# Design review: an antibody Fv against a DUF1450 protein

The starting design was an antibody Fv set against a DUF1450 domain-containing protein from Bacillota.

Starting design: VH: QVQLVQSGAEVKKPGASVKVSCKASGYNITDSAIHWVRQAPGQGLEWMGWIAPRDGKTNYAQKVQGRVTMTADTSTSTAYMDLRSLRSDDTAVYYCARIRVHLGFGVWGQGTTVTVSS VL: DIVMTQTPLSLSVTPGQPASISCKSSQSLVNRGGYTDLYWYLQKPGQPPQLLIYEASNRASGVPDRFSGSGSGTDFTLKISRVEAEDVGIYYCMQALSSPFTFGQGTKVEIK

Target: MTEIKFCENNFTFGTEETMKKLKENYSNADVSVEPCLGYCGDCAVGPYALVNDEMIQADTADELYEKIKDMI

Backbone model:
């Protein structure tokens, strides 16, 4: 089961929609959100998530969704 | 072409406020953070904070916390930095810069000189 | 805050000779994804900074291959294999691992 973690502070880059689409479309993925993942610098840059503890970053939240989709 | 174009130079007295604008073109301003960096005459670069234009979330350097407000207007593709209670040591060139994942500050505004003199 | 220390602070170079600038951070700049959040900028006289090197060792678009970055962890180096007149300016390293983002003091490079 793929574990996917989002940072609530990162929702400012549109990742809440990414998270919701993943939850809706992939029942075999464990999608969760935490208030802070401890990546202060990366939160100031752009959208990201942790996929099986690996940091996945993108230029847009839509691109992030597509990258994560290919890892499930 | 991604560009950041800033407002013109300002001369202020101590205690006044200044609002610097940073107009973005060539990309959707909601896709990335805008950071503000200043440089006092003959000095190095000092990071001031950032804004995410999508929802207006900000983070400020402790040194300017309480005196700075960063805003953005997505309809005009413009970010703003408002610095209040100016002091002579706020005399600097103020830059906006766009950050991108992995690439850092790839695009900078031309700079806005703010002079604070009594 | 992460302290960034550059050496030397000033460098006079004969055209065509190499130059080397050191940048040391007070803690490791490797993020959880394995990327090194270290950047090099050149500020030419009268201009805003421009990106030279991202993630310690990658040249930004349009940057000549005489510029190279190396290092990891806390010790970083920018090298210019043959200094040209257009390379004059102040070089800054920057960390983007954690807020506040911090810069080195700058290294002024001049032609002798």
């Amino acid at each position: 089961m793929t574990e996917i973690k989002f940072c609530e502070n990162n929702f400012t880059f549109g990742t809440e929609e990414t998270m919701k689409k993943l939850k809706e479309n992939y029942s075999n993925a464990d999608v969760s959100v935490e208030p802070c993942l401890g990546y202060c610098g990366d939160c100031a840059v752009g959208p990201y998530a942790l996929v099986n503890d690996e940091m996945i970053q993108a230029d847009t939240a839509d691109e992030l969704y597509e990258k994560i989709k290919d890892m499930i | 072409q991604v560009q950041l174009v800033q407002s013109g130079a300002e001369v202020k007295k101590p205690g006044a406020s200044v609002k610097v604008s940073c107009k973005a073109s060539g990309y959707n301003i909601t896709d990335s953070a805008i950071h503000w960096v200043r440089q006092a005459p003959g000095q190095g670069l000092e990071w001031m904070g950032w804004i995410a234009p999508r929802d207006g979330k900000t983070n400020y350097a402790q040194k300017v916390q309480g005196r700075v407000t960063m805003t953005a207007d997505t309809s005009t593709s413009t970010a703003y930095m408002d610095l209040r209670s100016l002091r002579s040591d706020d005399t600097a060139v103020y830059y906006c810069a766009r950050i991108r994942v992995h690439l850092g500050f790839g695009v900078w505004g031309q700079g806005t000189t703010v002079t604070v003199s009594s | 805050d992460i302290v960034m220390t550059q050496t030397p602070l000033s460098l006079s170079v004969t055209p065509g000779q190499p130059a080397s600038i050191s940048c040391k951070s007070s803690q490791s700049l490797v993020n959880r994804g394995g990327y090194t959040d270290l950047y090099w900028y050149l500020q030419k006289p009268g201009q805003p900074p421009q990106l030279l090197i991202y993630e310690a060792s990658n040249r930004a678009s349009g940057v000549p291959d005489r510029f190279s970055g190396s290092g990891s962890g806390t010790d970083f180096t920018l090298k210019i294999s043959r200094v040209e007149a257009e390379d004059v300016g102040i070089y800054y390293c920057m960390q983007a691992l954690s807020s506040p983002f911090t810069f080195g003091q700058g290294t002024k490079v001049e032609i002798k």

All structures and binding outcomes described here came from computational prediction, and none was measured. Binder residues carry H: or L: for the heavy or light chain, target residues have no prefix, and numbering is sequential along each chain.

CDR-H2 lay over target N9 and the T12–G14 loop. H:H35, H:W50, H:I99 and CDR-L3 gathered around the helical residues G41, A44 and V45, while H:R100 formed a salt bridge with D59. In CDR-L1, L:R32 met Y39 and L:D37 sat near D42. Each round modified the parent sequence, meaning the best design up to that point.

## Round 1: H:V101F

H:V101 in CDR-H3 rested against V45, Q57 and A58. Phenylalanine left predicted binding essentially unchanged and was not kept. The ring packed only on Q57, so its extra bulk apparently bought nothing in this pose.

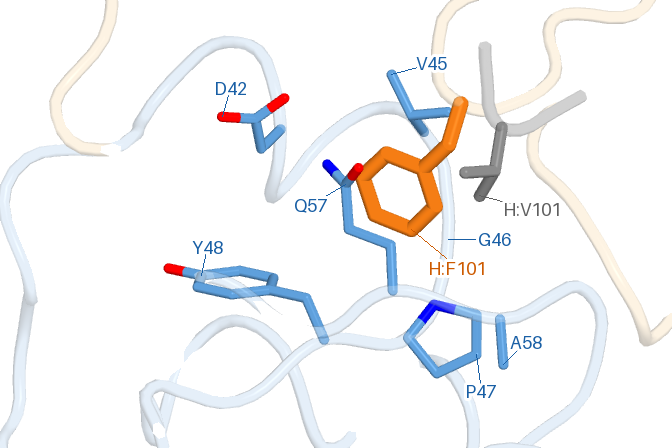
H:V101F near V45, Q57 and A58, with the old side chain gray, the new one orange and target residues blue. These views use one predicted model apiece and draw its polar contacts as dashes; only those that persist from model to model count as bonds in the text.

## Round 2: H:A52M + H:K57S

In CDR-H2, H:A52 touched T12 and F13, while H:K57 hydrogen-bonded to N9 and leaned on T12. The pair made no appreciable difference to predicted binding, and the parent sequence stood. Methionine kept alanine's partners, and serine hydrogen-bonded to T12, perhaps offsetting the loss of N9.

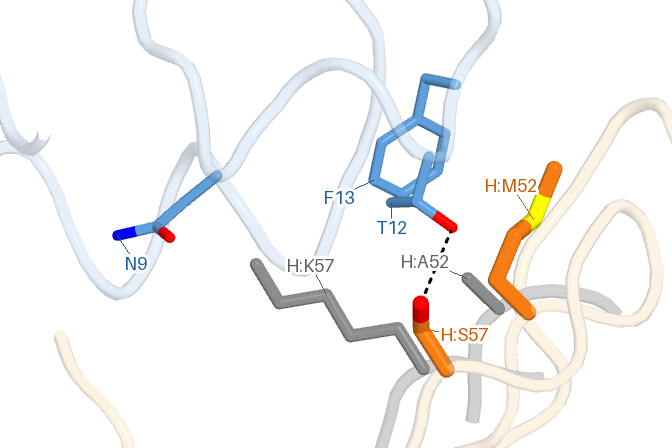
H:A52M + H:K57S beside N9, T12 and F13.

## Round 3: H:A52L + H:K57E

The same residues, facing N9, T12 and F13, became leucine and glutamate. This combination was predicted to impair binding and was dropped. No reliable pose emerged. A branched side chain may have fitted poorly, or glutamate may have been unfavorable near the acidic H:D55.

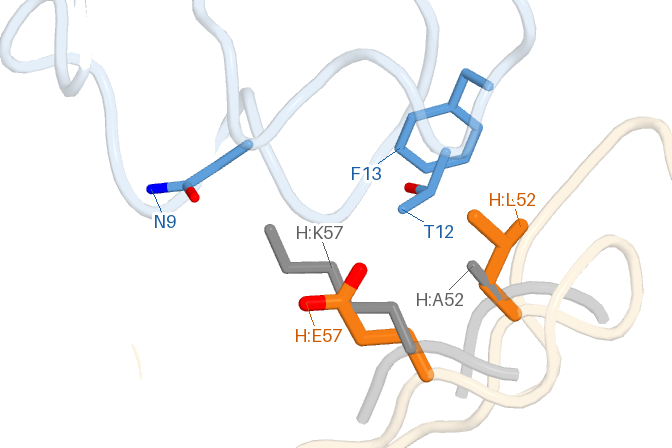
H:A52L + H:K57E with N9, T12 and F13.

## Round 4: H:K57S + H:H102Q

H:K57 bonded to N9, whereas H:H102 in CDR-H3 only grazed Q57. Predicted binding stayed about level, so neither replacement was retained. Glutamine hydrogen-bonded to Q57 while serine scarcely reached T12, suggesting that one polar attachment had been traded for another.

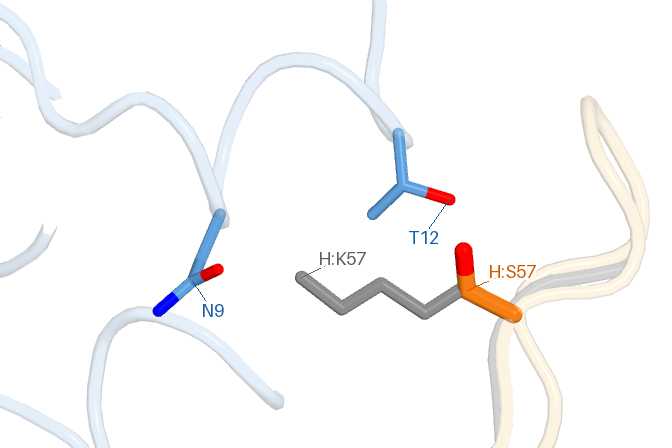
H:K57S next to N9 and T12.

## Round 5: H:R54L + H:D55N + L:N31D

H:R54 lay across T12, F13 and G14, H:D55 hydrogen-bonded to T12, and L:N31 brushed D42 and M55. Together the replacements were predicted to impair binding and were discarded. The variant could not be placed with confidence. Disturbed loop contacts or added negative charge near D42 were plausible causes.

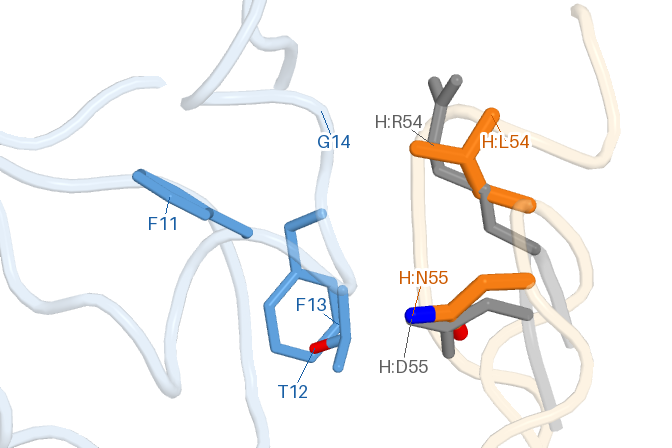
H:R54L + H:D55N along target residues F11 to G14.

## Round 6: H:S32N + H:F105R + L:D37Y

H:S32 in CDR-H1 skimmed F13 and V45, H:F105 in CDR-H3 had no consistent partner, and L:D37 held a negative charge close to D42. This set was predicted to improve binding greatly and became the parent sequence.

In a shifted pose, H:N32 hydrogen-bonded to the D59 backbone, H:R105 and H:R98 formed salt bridges with D59, and L:Y37 packed against and hydrogen-bonded to D42. H:A33 gained packing and a backbone hydrogen bond with V45, although H:K57 lost its bond to the N9 side chain and L:R32 its bond to Y39. Relieving repulsion at D42 and complementing the charge of D59 probably helped, but no replacement was tested alone.

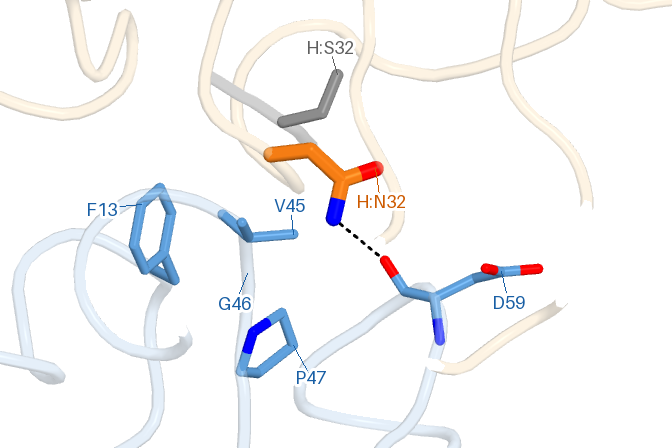
H:S32N among F13, V45 and D59.

## Round 7: H:A52H + L:A96N

H:A52 sat against T12 and F13, and L:A96 in CDR-L3 lightly touched G41. The replacements were predicted to impair binding severely and were not kept. Histidine retained alanine's partners and asparagine made only glancing contact, but H:R54 lost its packing on F13 and G14, as did H:H35 on A44. The rigid ring may have displaced its neighbors.

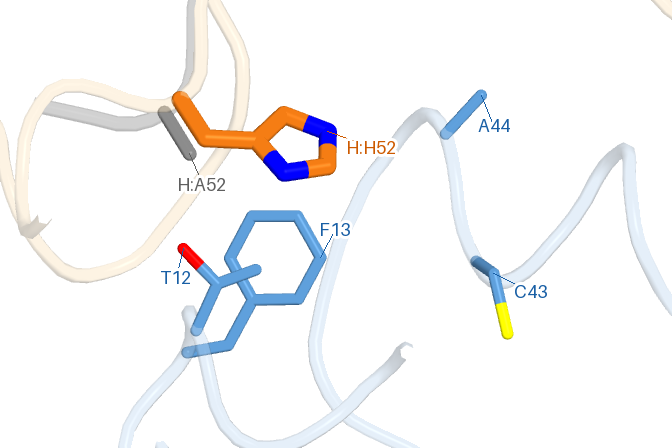
H:A52H near T12, F13 and A44.

## Round 8: H:D31F + H:H102Y + L:Y35W

H:D31 touched T60, H:H102 now lay on M55 and Q57, and L:Y35 packed against Y39 and M55 while bonding to the M55 backbone. A large impairment of binding was predicted, leaving the parent sequence in place. With no dependable pose, aromatic crowding and loss of the L:Y35 hydroxyl remained only possible explanations.

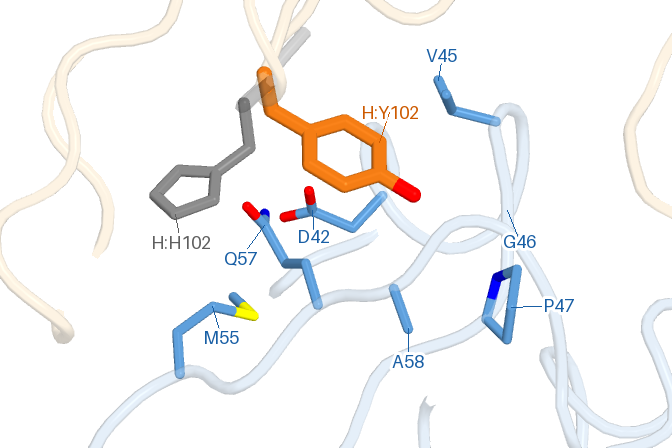
H:H102Y with D42, V45, M55 and Q57.

## Round 9: H:A33M + H:A52T + H:K57N

H:A33 nestled against F13 and V45, H:A52 met T12 and F13, and H:K57 bonded to the N9 backbone. Predicted binding was sharply impaired, and the set was abandoned. Its pose was uncertain. Methionine may have been too long for a position where binder and target backbones met.

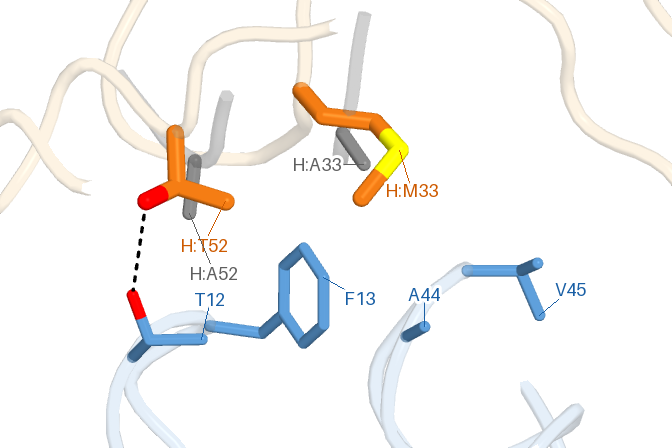
H:A33M + H:A52T facing T12, F13, A44 and V45.

## Round 10: H:V101F + H:H102S

In CDR-H3, H:V101 contacted V45, and H:H102 contacted M55 and Q57. The pair was predicted to improve binding and was carried forward.

Phenylalanine covered G41 and V45, and serine hydrogen-bonded to D42 through both side chain and backbone. H:H35 and H:R100 gained packing on V45 and L:N31 bonded to the G38 backbone, while L:L97 lost its bond to G41. Glycine leaves room for a ring to approach, and a hydroxyl suits a carboxylate. Since H:V101F alone had been neutral in round 1, the gain probably depended on serine, the shifted pose or both.

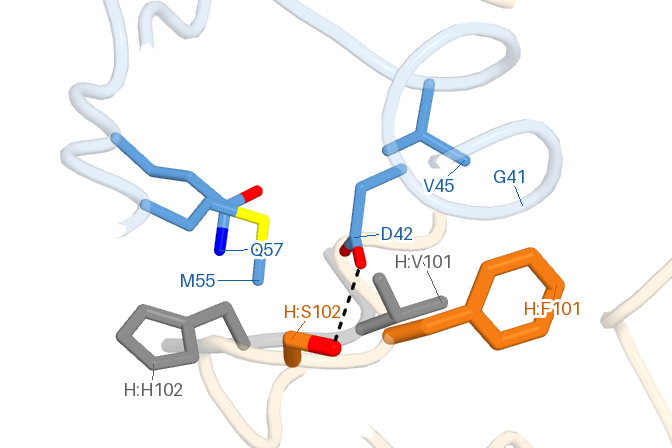
H:V101F + H:H102S near G41, D42, V45, M55 and Q57.

## Round 11: H:N32R + H:A52M + H:R54G

H:N32 bonded to the D59 backbone, while H:A52 and H:R54 covered the loop around F13. These replacements were predicted to impair binding heavily and were set aside. No trustworthy pose resulted. Because H:A52M had been tolerated in round 2, suspicion fell more on losing the asparagine or the H:R54 side chain.

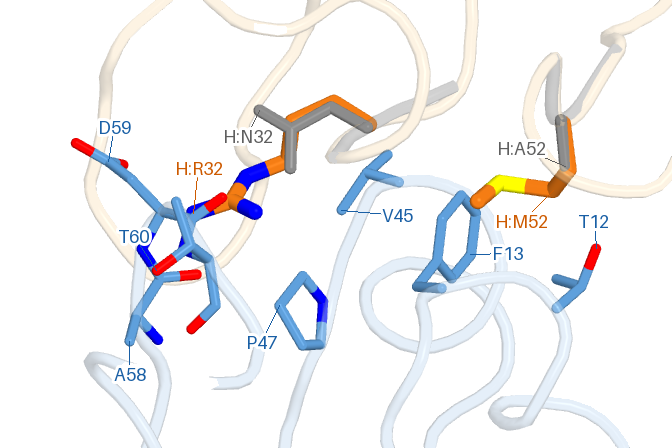
H:N32R + H:A52M, laid onto the earlier design's pose, near T12, F13 and D59.

## Round 12: H:N32F + L:Y37R

H:N32 held the D59 backbone, and L:Y37 lay against Y39, G41 and D42, hydrogen-bonding to the last. The prediction was for greatly impaired binding, so the parent sequence remained.

Phenylalanine packed on D59 and T60, and arginine formed a salt bridge with D42 and a hydrogen bond with Q57. However, the pose moved, breaking the bonds from H:A33 and H:H35 to the V45 and A44 backbones. Attractive local contacts seemingly came at the expense of the central fit.

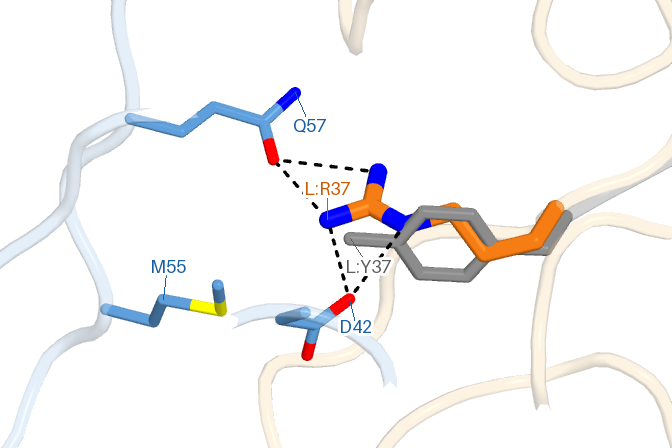
L:Y37R with D42, M55 and Q57, the old binder laid onto the new pose.

## Round 13: H:A33W + H:K57S + L:R32I

H:A33 adjoined F13 and V45, H:K57 reached N9 and T12, and L:R32 rested on target L37. The variant was predicted to impair binding severely and went no further. Its placement was unresolved, but as in round 9, extra bulk at H:A33 was a likely contributor.

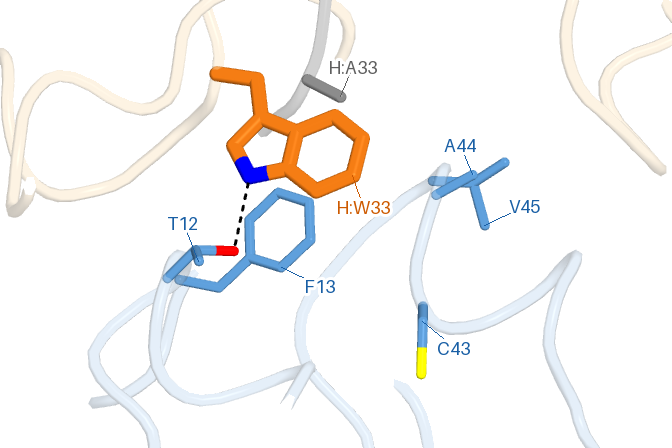
H:A33W beside F13, A44 and V45.

## Round 14: H:K57S + H:L103W + L:G33T

H:K57 bonded to the N9 backbone, H:L103 packed against Q57, and L:G33 hardly met Y39. Here too, predicted binding was greatly impaired, and the replacements were dropped. Threonine packed on Y39, but tryptophan found no stable partner, serine only grazed T12, and the H:R98 salt bridge and some V45 packing disappeared. Given the earlier tolerance of H:K57S, a disturbed CDR-H3 seemed a likelier cause.

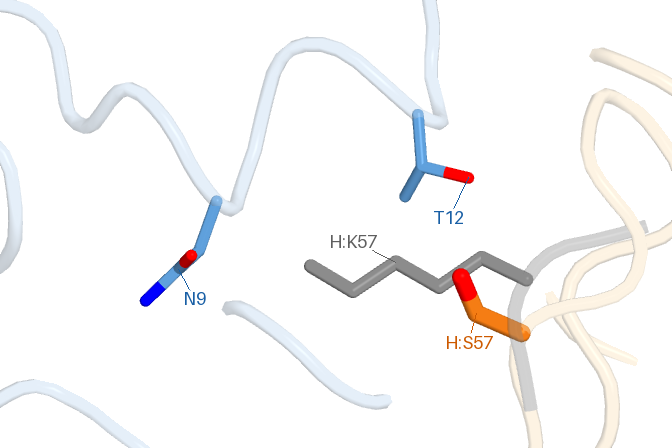
H:K57S alongside N9 and T12.

## Round 15: H:A52W + H:R105K

H:A52 touched T12 and F13, and H:R105 paired with D59. Replacing both was predicted to impair binding by a wide margin, and the parent sequence was retained. Lysine preserved the salt bridge. Tryptophan added a bond to the A44 backbone, but H:H35 lost its own, and H:A33 and H:R54 came off F13. As in round 7, the ring may have crowded out existing contacts.

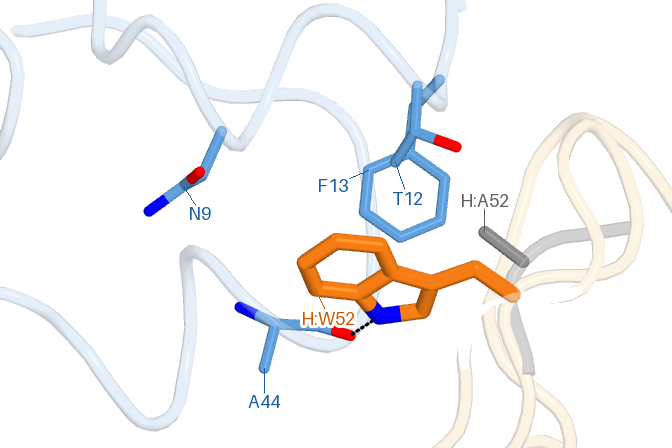
H:A52W among N9, T12, F13 and A44.

## Round 16: H:I99L

H:I99 in CDR-H3 by now made only marginal contact with V45. Leucine was predicted to improve binding and entered the parent sequence. It too scarcely touched V45, and some contacts elsewhere were lost, including the bond from the H:S102 backbone to D42. The contacts did not explain the gain.

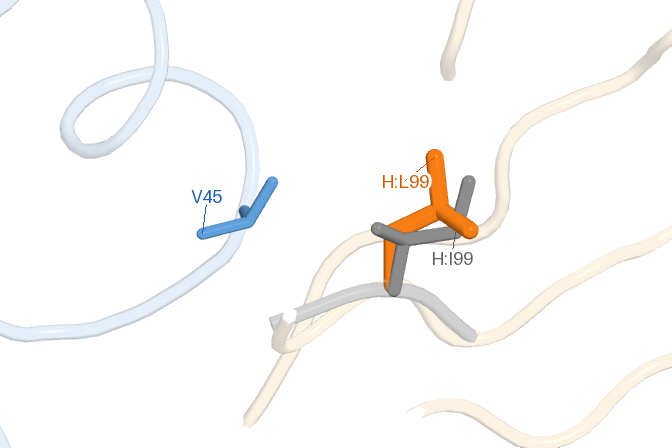
H:I99L next to V45.

## Round 17: L:Y37Q + L:A96S

L:Y37 packed against Y39, G41 and D42 and bonded to D42, while L:A96 shared a backbone hydrogen bond with G41. Little change in binding was predicted, and the pair was not adopted. Serine kept the backbone bond, whereas glutamine only brushed G41 and D42. This hinted that removing the original negative charge had mattered more than adding tyrosine.

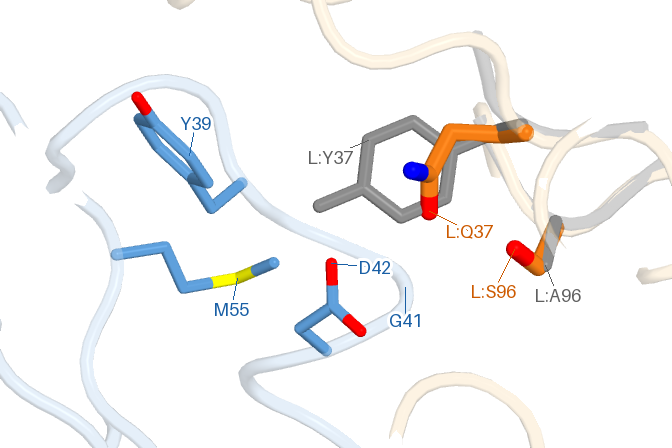
L:Y37Q + L:A96S near Y39, G41, D42 and M55.

## The resulting design: H:S32N + H:I99L + H:V101F + H:H102S + H:F105R + L:D37Y

The best design combined rounds 6, 10 and 16. Its replacements were predicted to improve binding greatly over the start, and its interface was modelled with confidence.

Final design: VH: QVQLVQSGAEVKKPGASVKVSCKASGYNITDNAIHWVRQAPGQGLEWMGWIAPRDGKTNYAQKVQGRVTMTADTSTSTAYMDLRSLRSDDTAVYYCARLRFSLGRGVWGQGTTVTVSS VL: DIVMTQTPLSLSVTPGQPASISCKSSQSLVNRGGYTYLYWYLQKPGQPPQLLIYEASNRASGVPDRFSGSGSGTDFTLKISRVEAEDVGIYYCMQALSSPFTFGQGTKVEIK

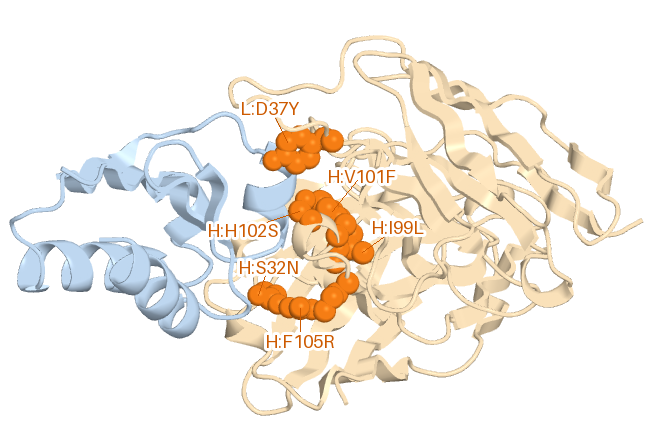
The whole final complex, with the target pale blue, the binder pale orange and side chains that differ from the start as orange spheres.

## What this target wants from a binder

The predictions favored complementing the target's acidic residues. D59 was best served by arginines at H:R98, H:R100 and H:R105, with the small amide of H:N32 on its backbone. Near D42, neutral polar residues such as H:S102 and L:Y37 were favored. Glutamine was tolerated in place of L:Y37, whereas designs with aspartate or arginine there fared worse.

At the center, the favored arrangement put an aromatic H:F101 over G41 and V45, with leucine at H:L99 and with H:A33 and H:H35 bonded to the target backbone. The T12–G14 loop was covered by H:W50, a compact H:A52, the long H:R54 and the hydrogen-bonding H:D55, while L:Y35 lay over Y39 and M55.

The predictions argued against bulk at H:A33, rings at H:A52, large replacements for H:N32 or H:L103, and shortening H:R54. These cautions were inferences, since each came from combined replacements. A new salt bridge or hydrogen bond did not improve predicted binding when the established contacts around F13, A44 and V45 gave way with it.